Researcher: One histidine stands out at this site, two places before an aspartate, in the pattern this enzyme family uses to hold iron. The target is a bacterial Fe2OG dioxygenase domain-containing protein, and the design is a 74-residue minibinder.

Target sequence: MTRSRSLSQTSLFESARVEEFDLPGAEIVLHRGIWDRAEGDFLCEQLIDELEWRQDKISMFGRVHDVPRLNAWYGDPDCSYSWSGIQMHPNEWTANLRRIRRRVTELASAEFNSALANLYRDGADKVDWHSDDEQVLGLTPVIASVSLGTSRKFRIRRKDRSLTTTDMVLNSGDVLIMRGSTQQLWEHEVPRSKVVKEPRVNLTFRKVMPTA

Starting binder: PSPRFLEIAALLRRNSAFLRLVLPIHFPWKDDRDDDSDSDDDDANITQENLEKAAQLLLDKGWDGKPPKPPYGV

Here is the predicted structure of the unmutated complex.
Amino acid sequence: MTRSRSLSQTSLFESARVEEFDLPGAEIVLHRGIWDRAEGDFLCEQLIDELEWRQDKISMFGRVHDVPRLNAWYGDPDCSYSWSGIQMHPNEWTANLRRIRRRVTELASAEFNSALANLYRDGADKVDWHSDDEQVLGLTPVIASVSLGTSRKFRIRRKDRSLTTTDMVLNSGDVLIMRGSTQQLWEHEVPRSKVVKEPRVNLTFRKVMPTA
Amino acid sequence: PSPRFLEIAALLRRNSAFLRLVLPIHFPWKDDRDDDSDSDDDDANITQENLEKAAQLLLDKGWDGKPPKPPYGV
């Protein structure tokens, strides 16, 4: 069940392919059906098969926790960053990822040099509240999020909790674009679900800035 | 409470995933929910007592102020 609705009256009278959200300090646009359901589901299957998935772990106070999803890091050769003290280098773009990157580059009118792929194997996989606010992404990053496969709820809220949470459902073939001060002021999550039994692939396109 | 304690507590209040890494808090997900319910329920389970325990533990351990950051997506 989605609670996400366009807050703009204008979106009710358009072809219903673009949803805008009136969220103070956020610049968020949801492009519905950039790939149709069949195309998105097929891409999901192809990416599950072709990408180099791993499950990361977090260690704290001697305890090891599995990150509740799989990921794969892709990007230009000069994109690298540290992860818990370990330098990470991206895999080379695949043909599918290059085609998707071209489409989102056109859609966002922005350049992306990296994609973090996340596989939510079923509803037990999640990503907790966070912002894409790492320093290597810059102060006002443009984030293009491609959803492929099963639909999942996406939630966004102010970091200071001053406003209620906004819910939307991200469907196969949708592209969510976040820009401006969104990552400075807002955080987002993909919560667990008991009813989702099918996988979702998300591709989060970002521009990693060169280190000084 | 020290300014450092208050900073840590504020961070934990905003980040329930991090709180769960610091304290082994039971969240009986599969037994308590039967639909795509609002994850605000997870945040509502963050008690002041648990925030204070976690903040004190991080303070006692001399934590460097940086939560662990797994690869995050949308």

What kind of evidence do we have?

Modeller: Every structure and outcome here is computed, and none has been tested by experiment. The model cannot place the starting binder on the target with any confidence.

Researcher: The first round is D34Q/P71I, in two separate loops of the binder. What happens?

Modeller: It ranks about level with the start, so neither change is kept. Gln34 finds no lasting partner, while the backbone of Ile71 hydrogen-bonds to the target's Arg69. The start offers no reliable contacts for comparison.

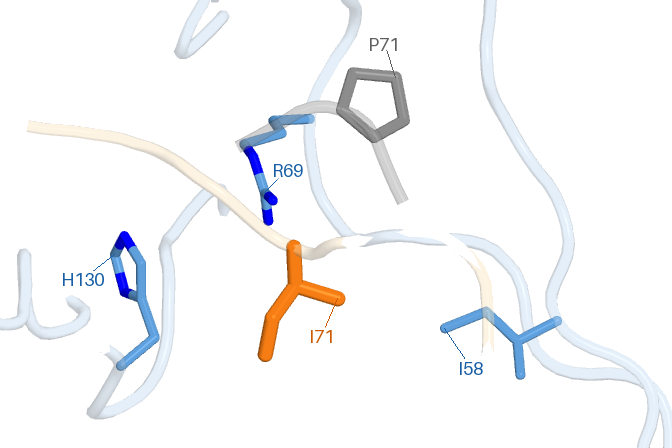
P71I near target Ile58, Arg69 and His130, with the old binder laid onto the new pose; close-ups show the old side chain in gray, the new in orange and target residues in blue. Dashes in these pictures mark polar contacts in a single prediction; a bond that most other predictions lack is treated as absent in the text.

Researcher: What about W63F/P70I, both in the loop near the binder's C-terminus?

Modeller: Predicted binding is essentially unchanged. A smaller aromatic ring and the removal of a rigid proline leave the placement as uncertain as before, so there are no contacts to interpret.

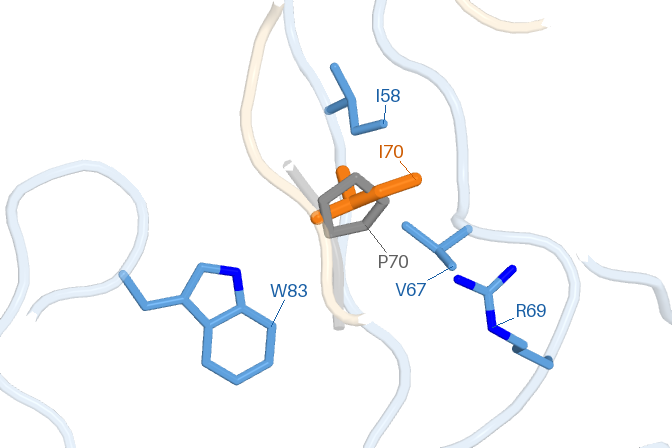
P70I with target Ile58, Val67, Arg69 and Trp83.

Researcher: And D35E/P71L, in the acidic middle loop and the tail?

Modeller: That is a predicted gain, and it becomes the best design so far. The binder now has a defined position. Glu35 lies against the target's Lys153, Pro191 and Ser193, hydrogen-bonds to Ser193, and makes backbone hydrogen bonds with Lys153, Arg155 and Arg192. Leu71 rests on target Val67, its backbone bonded to Arg69. A longer acid may suit that basic patch, and leucine offers more nonpolar surface than proline, but we cannot divide the credit here.

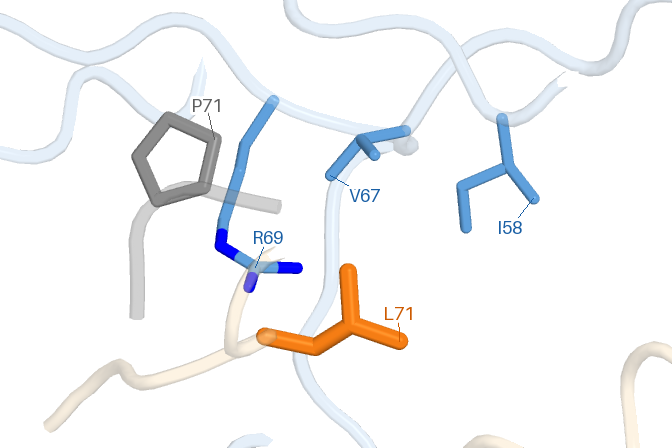
P71L with target Ile58, Val67 and Arg69, the old binder laid onto the new pose.

Researcher: On that design, how does D34Y in the acidic loop fare?

Modeller: It ranks lower and is dropped. Asp34 lies against the target's Arg192 and Lys194 and forms a salt bridge with the lysine. Tyrosine has no negative charge to offer, which may be why the model becomes unsure where the binder sits.

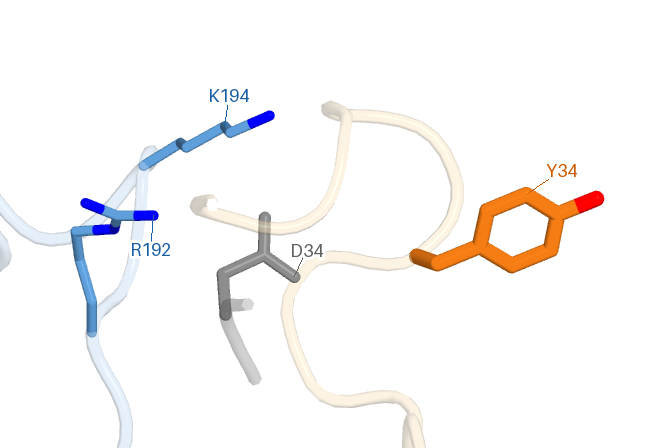
D34Y beside target Arg192 and Lys194, the variant laid onto the earlier design's pose.

Researcher: N50Q lengthens an amide side chain in the binder's third helix. Does that matter?

Modeller: Predicted binding is reduced, so Asn50 stays. It has no consistent contact with the target, yet with glutamine the placement becomes unreliable. The contacts do not explain this.

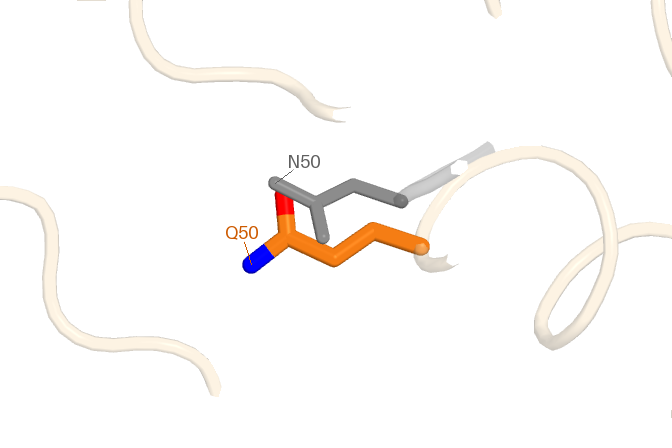
N50Q, with no target residue close enough to be drawn.

Researcher: What does R20L do in the second helix?

Modeller: It makes the design less likely to bind, by the model, and is not kept. Arg20 only grazes the target's Asp128, and leucine has no regular partner. The binder also shifts: its Asp31 loses a salt bridge to target Lys126, and Asp31 and Asp32 lose backbone hydrogen bonds to Arg192. A positive charge near Asp128 may help hold the arrangement together.

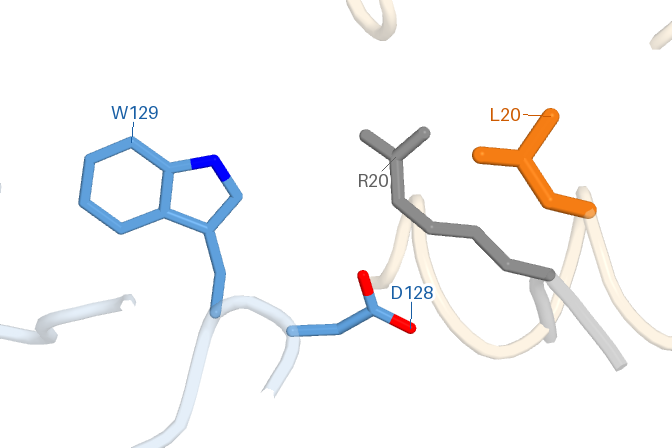
R20L near target Asp128 and Trp129.

Researcher: Suppose the tail gets P70I alone.

Modeller: The ranking hardly moves, so proline remains. Pro70 brushes the target's Trp83, whereas isoleucine settles against Ile58. Elsewhere, binder Ile25 gains contact with His65, and Tyr72 meets Val127 and switches its backbone bond from Asn118 to Arg206. But binder Val22 leaves Met60, and Asp42 loses its hydrogen bond to Trp129. The gains and losses appear to cancel.

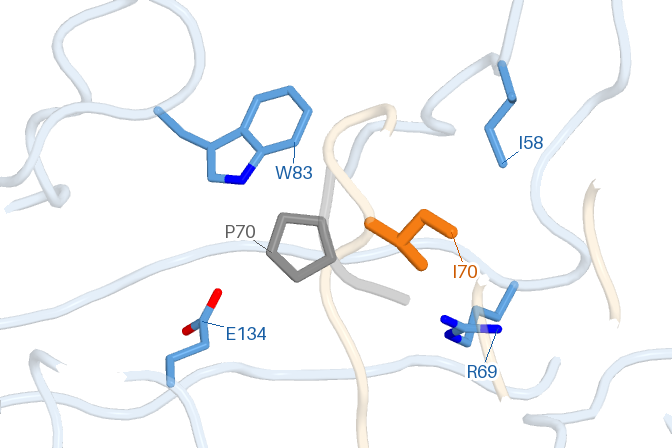
P70I with target Ile58, Arg69, Trp83 and Glu134.

Researcher: How about R33I/D40S, which removes two charges from the middle loop?

Modeller: A predicted loss, and both are discarded. Arg33 forms salt bridges with the target's Asp128 and Glu189, despite the like charge of Arg155 nearby, and its backbone bonds to Arg192. Asp40 touches target Thr164 and hydrogen-bonds to Arg161 and Thr165. The variant has no dependable position. Isoleucine cannot form those salt bridges and serine has a shorter reach than aspartate, so either could be responsible.

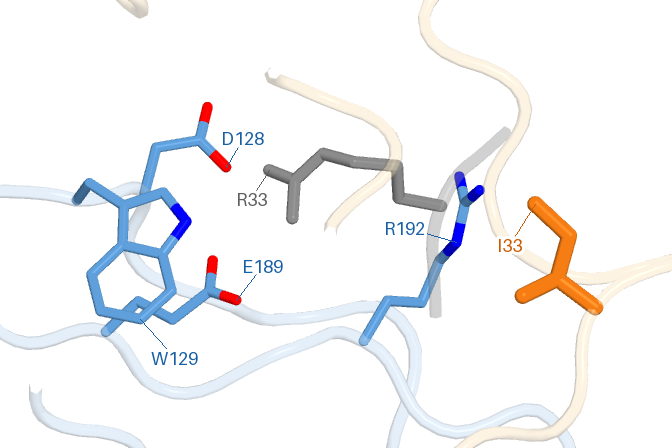
R33I with target Asp128, Trp129, Glu189 and Arg192, the variant laid onto the earlier design's pose.

Researcher: And L58R, in the third helix?

Modeller: It ranks far lower, so leucine stays. The binder's Leu58 leans on the target's Phe61, and with arginine the model can no longer settle on a placement. A charged group is probably a poor substitute at this nonpolar contact, though it could also disturb the binder's own fold.

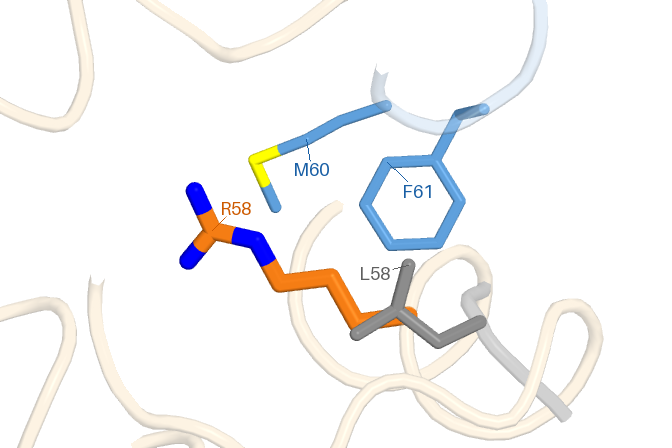
L58R near target Met60 and Phe61.

Researcher: K66L goes from charged to nonpolar, in the loop after that helix. What follows?

Modeller: Predicted binding is reduced and the change is dropped. Lys66 has no persistent target partner, but the leucine variant cannot be placed reliably. No lost contact at that position accounts for it.

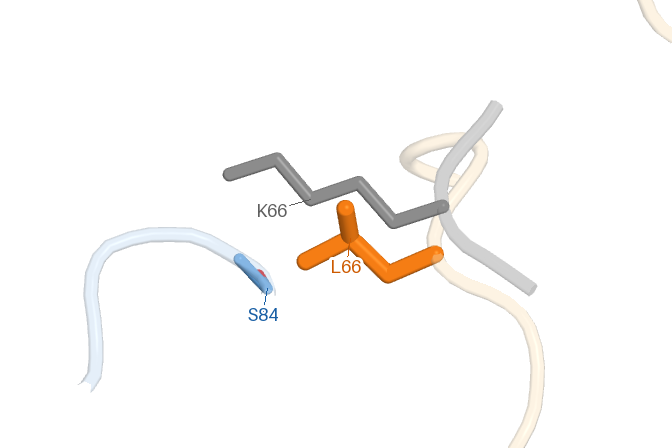
K66L near target Ser84.

Researcher: What about H26F, in the second helix?

Modeller: That is a large predicted gain, and it becomes the best design so far. His26 has no stable contact, while Phe26 sits against the target's Phe61. A larger, nonpolar ring plausibly covers that aromatic side chain better than a polar histidine can. Binder Tyr72 also picks up Val127. The gain comes even though Val22 leaves target Met60, and Ser39 and Tyr72 lose backbone bonds to Arg157 and Asn118, respectively.

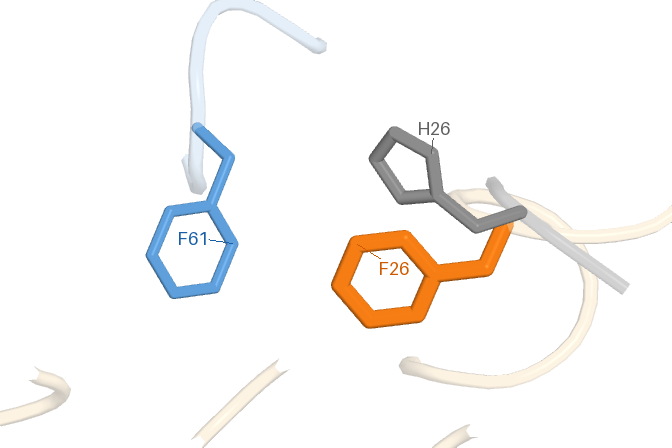
H26F with target Phe61.

Researcher: With Phe26 in place, how does P70I do?

Modeller: Here it ranks lower, so Pro70 is retained. Proline now touches the target's Ile58 and Val67, while isoleucine reaches only Ile58. Binder Asp40 loses its hold on Thr164 and Thr165. New contacts from binder Ser16, Asp34 and Ser39, to Glu187, Lys194 and Arg157 respectively, apparently do not compensate. The change was neutral earlier, so its cost seems to depend on how well the proline is already seated.

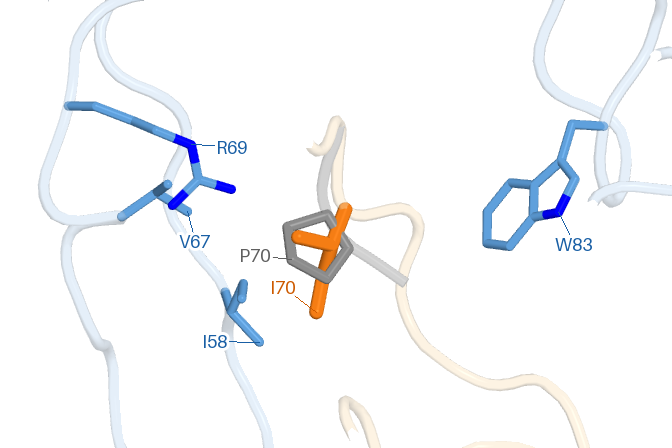
P70I in the Phe26 design, with target Ile58, Val67, Arg69 and Trp83.

Researcher: And D34Y/L71P, which alters the acidic loop and restores the tail's original proline?

Modeller: The model finds it less likely to bind, and neither change is kept. Tyr34 gives up the aspartate's contacts with target Arg192 and Lys194. Binder Arg33 loses its backbone bond to Arg192, as do Glu35 and Ser37 to Arg155. Pro71 keeps the backbone bond to Arg69 and still touches Trp83 and Leu116, but misses Tyr81, which leucine reaches. We cannot assign the loss to one change from this pair.

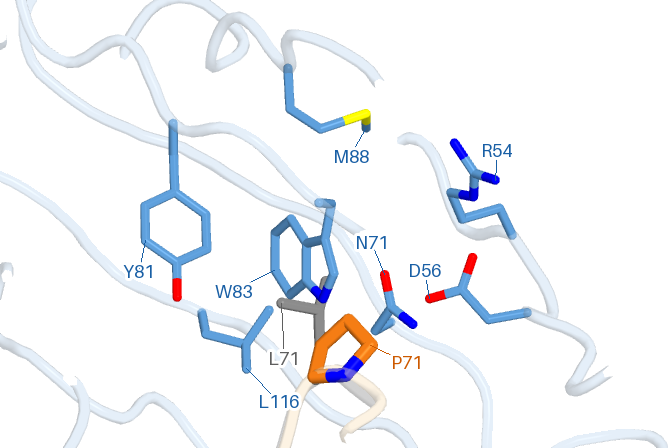
L71P with target residues including Tyr81, Trp83, Met88 and Leu116.

Researcher: Then what does D34Y do by itself on this design?

Modeller: Predicted binding is sharply reduced, so Asp34 stays. The ring lies along the target's Arg192, Ser193 and Lys194, but the salt bridge is gone. Binder Glu35, Ser37 and Ser39 lose their contacts with Arg155, although Asp42 gains a salt bridge to it. Every variant carrying Tyr34 ranks lower, which suggests that a bulky ring cannot replace the small acid here. The tyrosine alone is enough for a loss, so the previous round does not show that Pro71 is harmful.

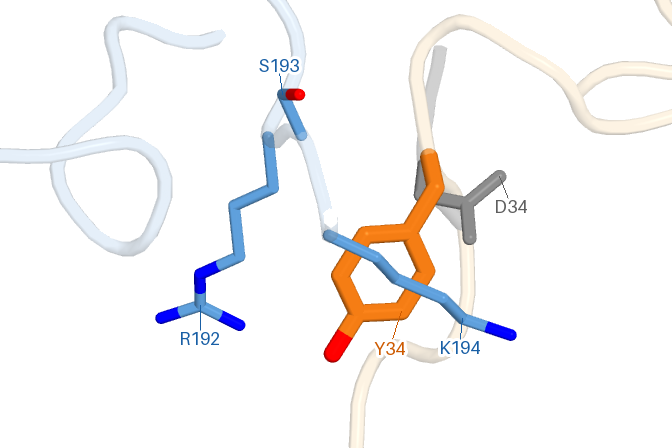
D34Y with target Arg192, Ser193 and Lys194.

Researcher: How does P24Q fare, in the second helix?

Modeller: Predicted binding is improved, making this the best design so far. Pro24 just skims the target's Arg63, and Gln24 is equally marginal against Lys126. The larger differences lie nearby: binder Arg20 forms a salt bridge with Asp128, and Phe26 extends to Met60 and Arg63, while Leu58 leaves Phe61. Proline lacks the backbone NH that a helix uses for hydrogen bonding, so replacing it may let this helix present its side chains better.

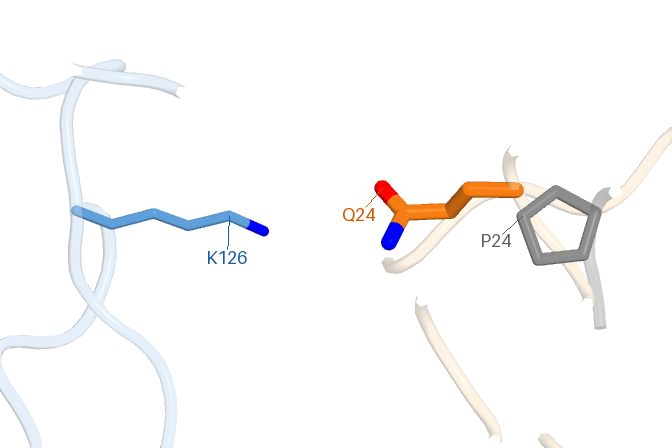
P24Q near target Lys126.

Researcher: Y72F takes a hydroxyl off the tail. What is the effect?

Modeller: It ranks about the same, and Tyr72 is kept. Either ring lies against the target's Val127 and His130, suggesting that the ring matters more than the hydroxyl. The backbone bond to Arg206 disappears, and binder Val74 trades its bond to Tyr120 for contact with Met178.

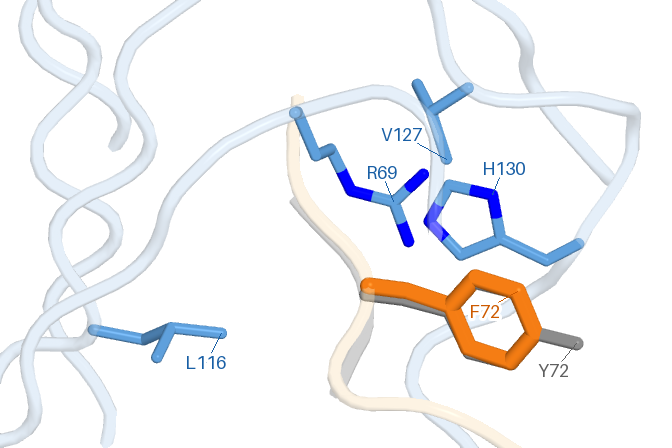
Y72F with target Arg69, Leu116, Val127 and His130.

Researcher: And V74I, at the binder's C-terminus?

Modeller: There is no clear predicted gain or loss, so valine stays. Both residues make backbone hydrogen bonds to the target's Tyr120, Arg200 and Asn202 and nestle against Ser145 and Phe154. Isoleucine also reaches Thr204, but binder Tyr72 loses Val127. There seems to be room for the extra carbon without any benefit from it.

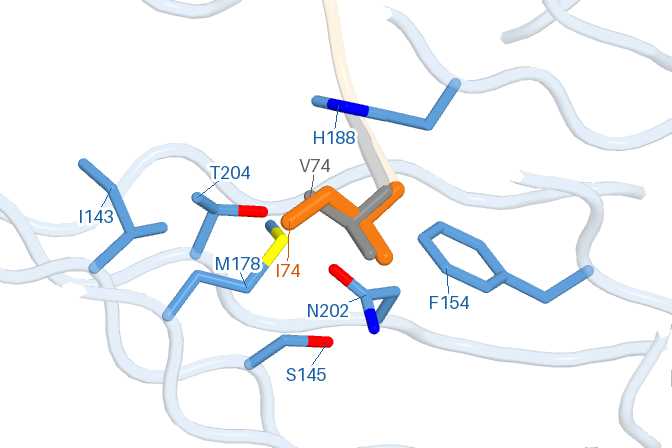
V74I with target residues including Ser145, Phe154, Asn202 and Thr204.

Researcher: Which design comes out best overall?

Modeller: The one carrying P24Q/H26F/D35E/P71L. It ranks far higher than the start, and the model is confident of its interface.

Final binder: PSPRFLEIAALLRRNSAFLRLVLQIFFPWKDDRDEDSDSDDDDANITQENLEKAAQLLLDKGWDGKPPKPLYGV

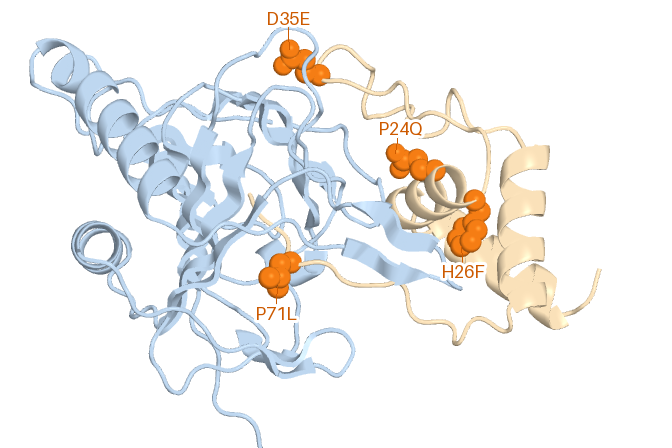
The whole final complex, with the target pale blue, the binder pale orange and the side chains that differ from the start as orange spheres.

Researcher: So what does this target want from a binder?

Modeller: The predictions favor three areas of contact. One is nonpolar cover for the target's Ile58, Met60 and Phe61, supplied by binder Phe18, Leu21, Phe26, Trp63, Pro68 and Pro70. Phenylalanine at 26 has the strongest support. On the same helix, glutamine is preferred to proline at 24, and Arg20 pairs with target Asp128.

Another is a loop with matching charges. Binder Asp31, Asp34 and Asp42 pair with target Lys126, Lys194 and Arg157, while Arg33 meets Asp128 and Glu189. Glu35 and Asp40 add hydrogen bonds, though neither was changed alone.

The third is a tail that reaches in beside target His130. Binder Lys69 pairs with Asp133 and Glu134, and Leu71 touches Met88 and Leu116. Either aromatic tried serves at 72, and valine or isoleucine at 74, where the backbone supplies the hydrogen bonds.

The predictions argue against tyrosine at 34, arginine at 58, leucine at 20, the R33I/D40S pair, and isoleucine at 70 once Phe26 is present. They also favor keeping Asn50 and Lys66, for reasons the contacts do not reveal.